User: Here is an antibody Fv against an RNA polymerase sigma-70 region 4 domain-containing protein from Bacteria candidate phyla. How does the starting design sit?

Target: MAKKWSEEDMGFLRNNFLYRSNGELAKHFGVTRKSIETKLRRMGLKRGDKLPRNRVETRKRLSAAQEQRLRKQAIKLLEAGLKSISIGKKKEAKWQLARVIREYPDIVDIASVAREYMQRLKTE

Starting design: VH: QVQLVQSGGGVVQPGRSLKLSCLASGYLFSNDFMNWVKQRPGRGLEWIGRIDFEEGIKHYNQDFKDRFTISRDKSKNTLYLQMNSLRPEDTAVYYCARSGILKISDWGQGTLVTVSS VL: DIQMTQSPSTLSASVGDRVTITCKASENIRIFLSWYQQKPGKAPKLLIYGAGTLHTGVPSRFSGSGSGTDFTLTISSLQPDDFATYYCGQGSLVPITFGQGTKVEVK

Reply: Every structure and binding effect here comes from a model, with no assay behind it. Numbering runs sequentially along each chain.

The Fv lies across a mostly helical surface. Heavy Asp52, Glu55 and Lys103 form salt bridges with target Lys83, Lys89 and Glu79, respectively, while heavy Phe33 and Ile57 rest against target Ile87. Light Ile31 meets target Ile110, light Phe32 covers target Leu82, Val113 and Tyr117, and light Arg30 pairs with target Glu116. Light CDR-L2 runs along target Arg71, Lys72 and Ile75.

User: Up, down or flat: binding after heavy G100T + light T53L?

Reply: Up, by prediction. Heavy Gly100 in CDR-H3 only grazes target Glu79, whereas threonine packs against it and donates a hydrogen bond. Light Leu53 gives up threonine's hydrogen bond to target Arg71 but lies along Arg71, Lys72 and Ile75, whose carbon-rich side chains suit leucine. Binder backbone hydrogen bonds to Glu79 and Arg71 disappear, so the new side-chain contacts probably outweigh them. Both edits are carried forward, with neither credited alone.

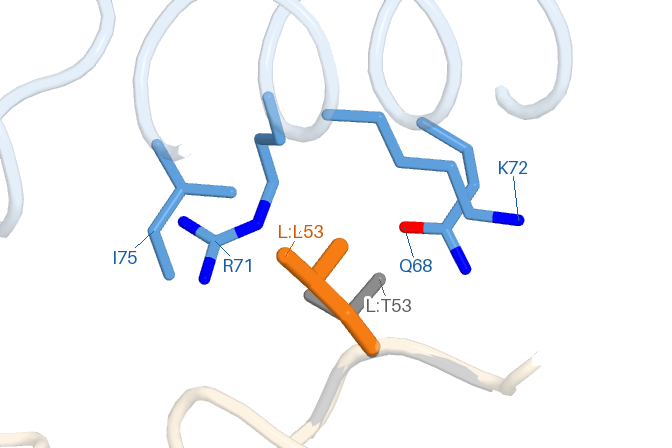
Light T53L beside target Arg71, Lys72 and Ile75, with the old side chain gray, the new one orange and target residues blue. Here and below, any dashes link polar atoms that lie close in one sampled model; the description keeps to bonds found in a majority of the models.

User: True or false: light I31S + F32S + L54R makes the best design so far a weaker binder.

Reply: True, it is predicted to be far weaker, with no reliable pose. Before the edits, light Ile31 and Phe32 in CDR-L1 cover target Leu78, Leu82, Asp109, Ile110 and Val113, and the backbone of light Leu54 bonds to target Lys72. Small polar serines would plausibly leave that largely hydrophobic patch uncovered, and arginine puts positive charge near Lys72. The edits are dropped.

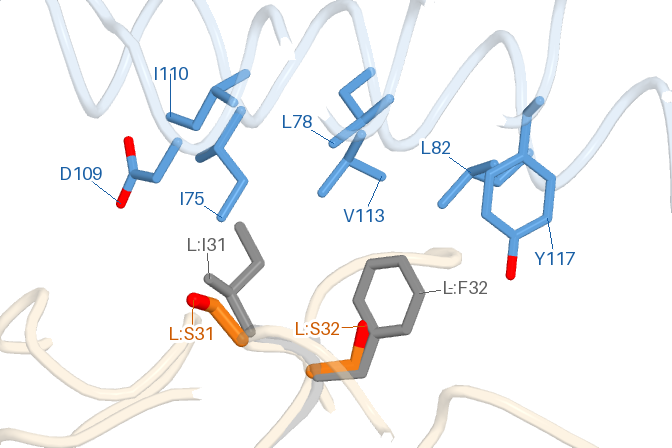
Light I31S + F32S laid onto the earlier pose, near target Leu78, Leu82, Ile110 and Val113.

User: What is light F32W + Y49Q + L53W likely to do to binding?

Reply: Likely diminish it greatly, and the modelled pose shifts. Light Trp32 keeps target Leu78 and Val113 but loses Leu82. Light Trp53 holds only target Ile75, losing leucine's contacts with Arg71 and Lys72. Framework Gln49, like the tyrosine before it, only brushes the target. The tryptophans may be too bulky to seat together here. Nothing is kept.

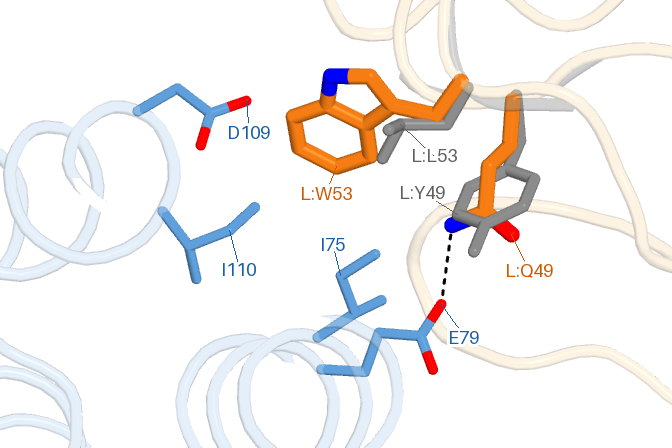
Light L53W + Y49Q near target Ile75 and Glu79.

User: What is the effect of heavy D32N + light G50D?

Reply: Negative, and strongly so in the prediction. Heavy residue 32 goes from slight contact with target Lys83 to a backbone hydrogen bond, but loses its charge. Light Gly50 barely reaches target Arg71 and Ile75, while aspartate presses against Ile75. Heavy Leu102 loses Ile75, and light Phe32 loses target Leu82. A carboxylate crowding a hydrophobic side chain is a plausible cause, though it is not isolated. Both edits are discarded.

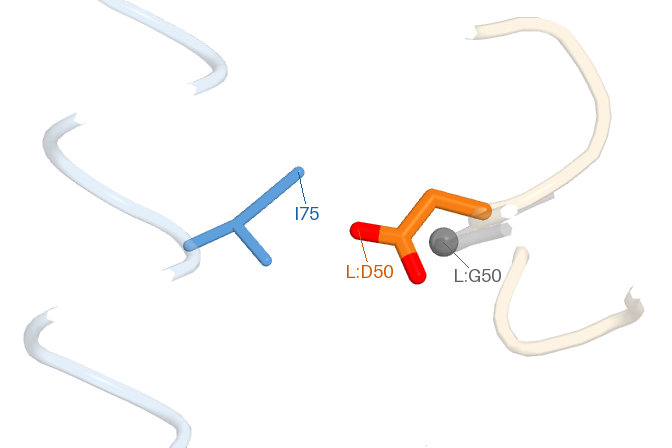
Light G50D beside target Ile75.

User: Say heavy S105L + light I31F goes into the binder. Gain, loss or no real change?

Reply: A predicted gain. Light Ile31 touches target Asp109 and Ile110. Phenylalanine keeps these and extends to Ile75, Leu78 and Val113, bridging hydrophobic residues distant in sequence. Some light-chain contacts with target Asn16, Tyr19 and Arg20 go. Heavy residue 105 has no steady target contact either way, so the ring is the likelier cause, although an indirect effect is possible. Both edits join the best design so far.

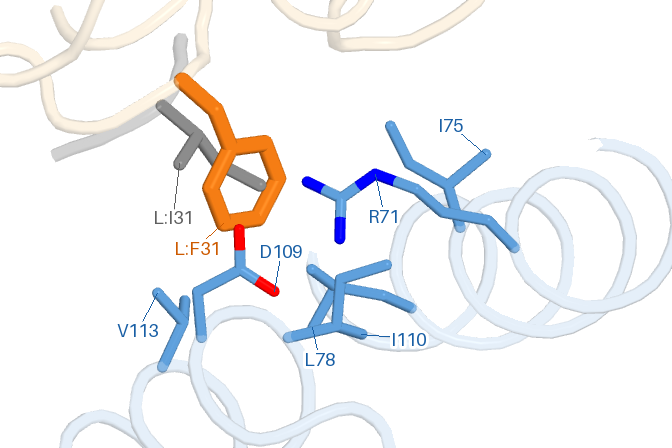
Light I31F among target Ile75, Leu78, Asp109, Ile110 and Val113.

User: Does binding go up, down or stay flat with heavy F33Y + L102V + light Y49R?

Reply: Far down in the model, with a shifted pose. Heavy Tyr33 in CDR-H1 gains a hydrogen bond to target Ser86 but loses phenylalanine's contact with Ile87, and heavy His59 loses Ser86. The shorter heavy Val102 keeps target Glu79 but no longer reaches Ile75. Light Tyr49 now lies against target Lys72 and Ile75, and arginine replaces that packing with a like charge near Lys72. Lost packing and repulsion probably both contribute, and the edits are dropped.

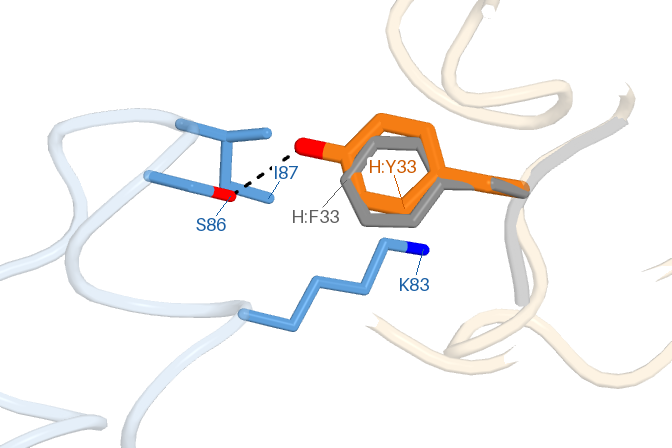
Heavy F33Y near target Lys83, Ser86 and Ile87.

User: True or false: heavy T100G + light F31N + L53T weakens binding.

Reply: True, the computed loss is large. Heavy 100 and light 53 revert, giving up threonine's hold on target Glu79 and leucine's on Ile75, while the original hydrogen bonds to Glu79 and Arg71 return. Light Asn31 bonds to target Asp109 but abandons the ring's hydrophobic contacts. Polar bonds seem a poor exchange for that packing, so the best design so far stands.

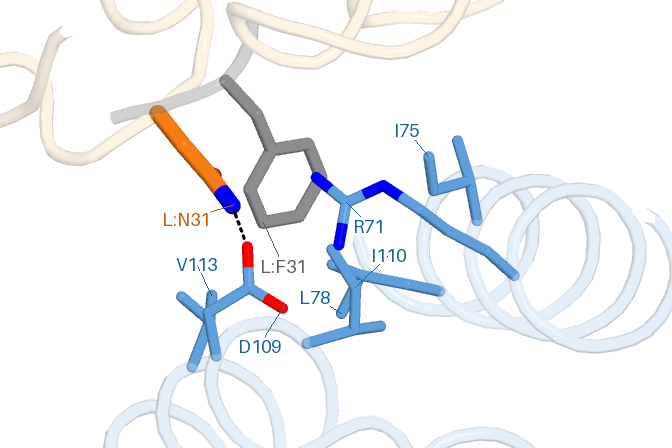
Light F31N near target Ile75, Leu78, Asp109 and Ile110.

User: What would heavy I101K + light F31D + Y49D likely do?

Reply: Likely diminish binding severely, and the model finds no convincing pose. Heavy Ile101 had rested on target Glu79, Leu82 and Lys83, light Phe31 on the patch around target Ile110, and light Tyr49 on target Lys72 and Ile75. Each becomes charged. Burying those charges is probably costly, and light Asp31 could also repel target Asp109. None is kept.

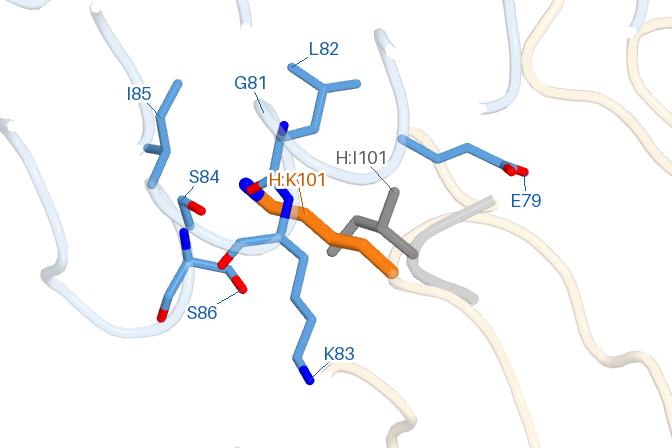
Heavy I101K laid onto the earlier pose, near target Glu79, Leu82 and Lys83.

User: A verdict on the effect of heavy I57V + L102M + light G52T?

Reply: Positive, as modelled. Heavy Val57 in CDR-H2 still meets target Ile87, and heavy Met102 touches target Ile75 and Glu79 just as leucine does. Light Thr52 skims target Arg71 as well as the Gln68 that glycine already brushes. Flexible methionine might fit more comfortably, but the contacts don't explain the gain. All three edits are carried forward.

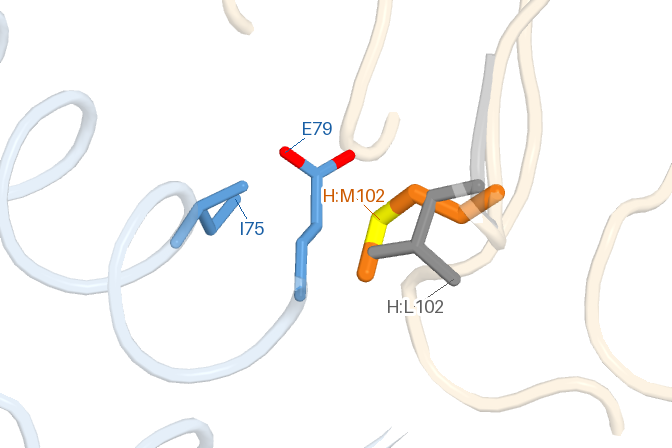
Heavy L102M against target Ile75 and Glu79.

User: Suppose the binder takes heavy F33W + light L93V. Gain, loss or no real change?

Reply: No real change is expected. Heavy Trp33 keeps target Lys83 and Ile87 and adds Ser86, but heavy His59 loses its packing and hydrogen bond there, which may cancel any benefit. Light residue 93 in CDR-L3 makes no lasting contact before or after. The edits are not adopted.

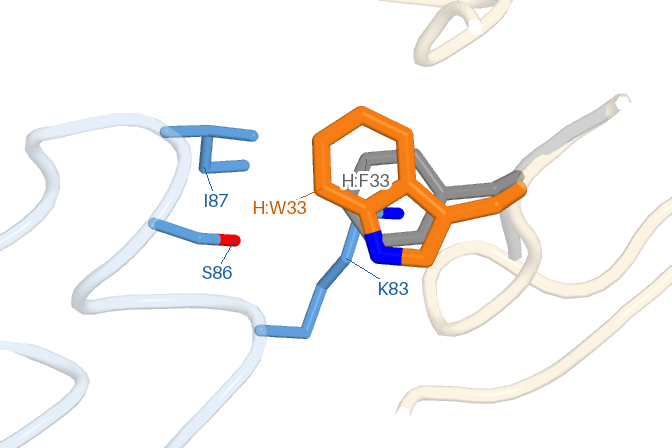
Heavy F33W beside target Lys83, Ser86 and Ile87.

User: Up, down or flat after light F31I + L53I?

Reply: Down, in the prediction. Light Ile31 retains only target Ile75 from the broad patch under phenylalanine. Light Ile53 keeps target Arg71, Lys72 and Ile75 but loses leucine's contact with Gln68, and light Tyr49 and Leu54 both let go of Lys72. Both replacements are hydrophobic, which suggests that shape and reach matter too. They are dropped.

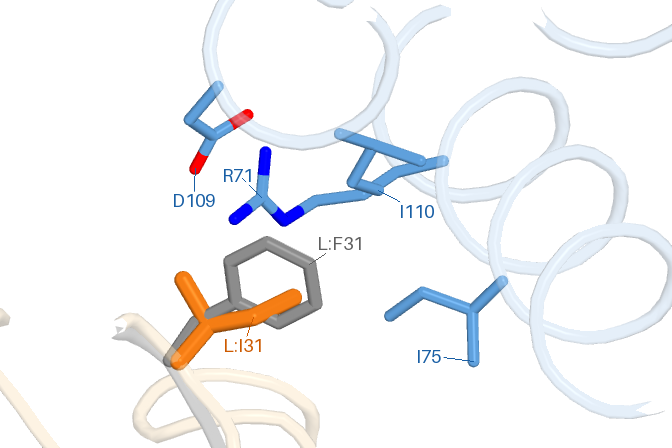
Light F31I near target Ile75, Asp109 and Ile110.

User: True or false: heavy I101V + light E27Y + L93R gives a weaker binder.

Reply: False, its predicted binding barely shifts. Heavy Val101 packs against target Glu79 and Leu82 as isoleucine does, so the smaller hydrophobic side chain appears sufficient. Light 27 and 93 have no steady target contact in either form, which may be why they tolerate changes in charge. The best design so far stays.

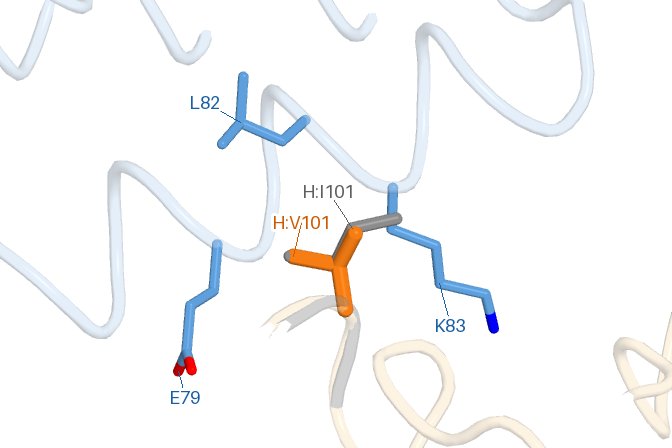
Heavy I101V beside target Glu79, Leu82 and Lys83.

User: What is heavy T100S + light F31Y likely to do?

Reply: Likely diminish binding. Heavy Ser100 preserves the hydrogen bond to target Glu79 but, lacking threonine's methyl group, loses the packing. Light Tyr31 keeps target Asp109 and Ile110 while losing Ile75, Leu78 and Val113, perhaps because its hydroxyl pulls the ring out of that nonpolar site. Either could be responsible, and neither is kept.

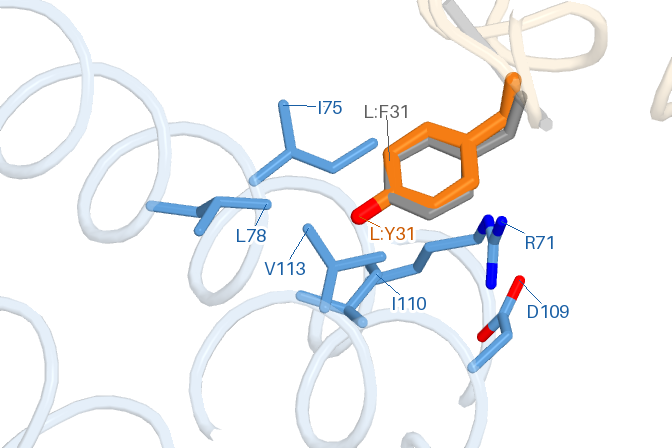
Light F31Y near target Leu78, Asp109, Ile110 and Val113.

User: And the effect of heavy T100K + light S92V?

Reply: Neutral, by prediction. Heavy Lys100 packs against target Glu79 but loses threonine's hydrogen bond and forms no salt bridge. Light Val92 reaches target Leu82, where serine had no steady contact. Heavy Met102 trades target Ile75 for Leu78 and gains a backbone bond to Glu79. These changes may offset each other, and the edits are left out.

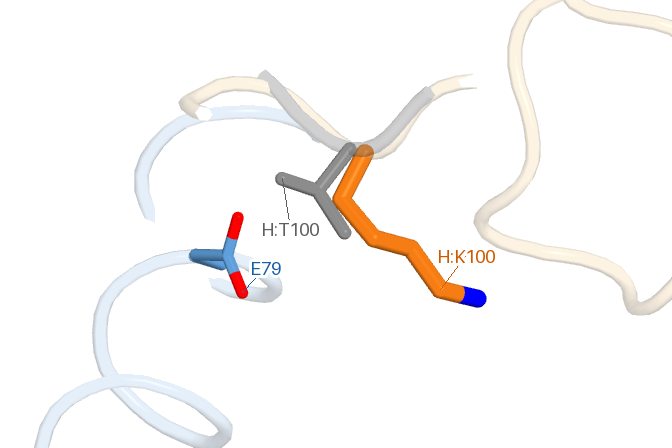
Heavy T100K beside target Glu79.

User: Say we put in heavy F33W + light R30L. Gain, loss or no real change?

Reply: A modelled loss. Light Arg30 packs against target Val113 and forms a salt bridge with Glu116, whereas leucine only grazes Val113. Heavy Trp33 keeps target Lys83 and Ile87, and heavy His59 again loses Ser86. Because the earlier design with F33W comes out level, the missing arginine is the likelier cause. Both edits are dropped.

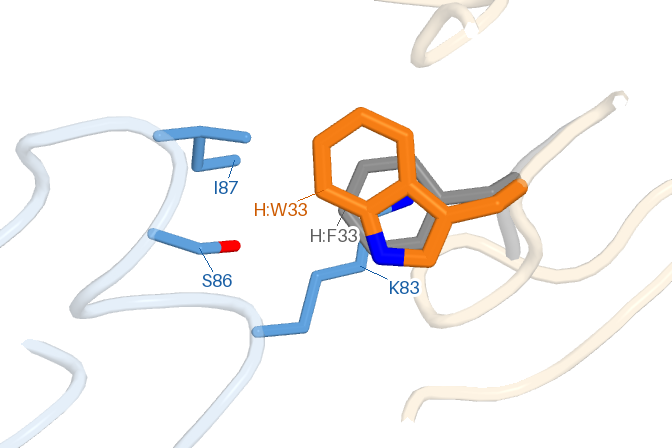
Heavy F33W near target Lys83, Ser86 and Ile87.

User: Which design is best overall?

Reply: The one with heavy I57V + G100T + L102M + S105L and light I31F + G52T + T53L. It has a confidently modelled interface and is predicted to bind far better than the start.

Final design: VH: QVQLVQSGGGVVQPGRSLKLSCLASGYLFSNDFMNWVKQRPGRGLEWIGRIDFEEGVKHYNQDFKDRFTISRDKSKNTLYLQMNSLRPEDTAVYYCARSTIMKILDWGQGTLVTVSS VL: DIQMTQSPSTLSASVGDRVTITCKASENIRFFLSWYQQKPGKAPKLLIYGATLLHTGVPSRFSGSGSGTDFTLTISSLQPDDFATYYCGQGSLVPITFGQGTKVEVK

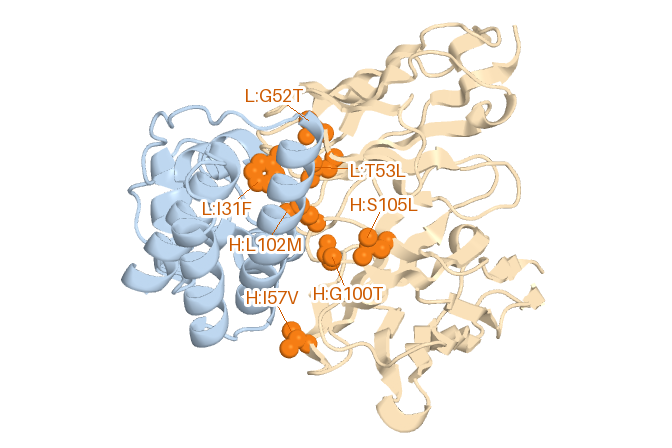
The final complex, with the target pale blue, the binder pale orange and side chains that differ from the start as orange spheres.

User: What does this target want from a binder?

Reply: The predictions favor close hydrophobic packing flanked by charge pairs, though grouped edits make single preferences tentative. On the light chain, they favor Phe31 across target Ile75, Leu78, Ile110 and Val113, Phe32 on Leu82, and Tyr49 and Leu53 along Lys72 and Ile75. On the heavy chain, they favor threonine at 100 to pack and bond with target Glu79, isoleucine or valine at 101 against Leu82, methionine at 102 reaching Ile75, and a nonpolar aromatic ring at 33 over Lys83 and Ile87.

The best design also keeps light Arg30 paired with target Glu116, and heavy Asp52, Glu55 and Lys103 paired with target Lys83, Lys89 and Glu79. Of these, only Arg30 is probed by an edit.

The predictions disfavor smaller or more polar side chains at light 31, serine at light 32, tryptophans at light 32 and 53 together, and new charges at light 49, light 50 or heavy 101. An extra hydrogen bond does not appear to repay lost hydrophobic packing.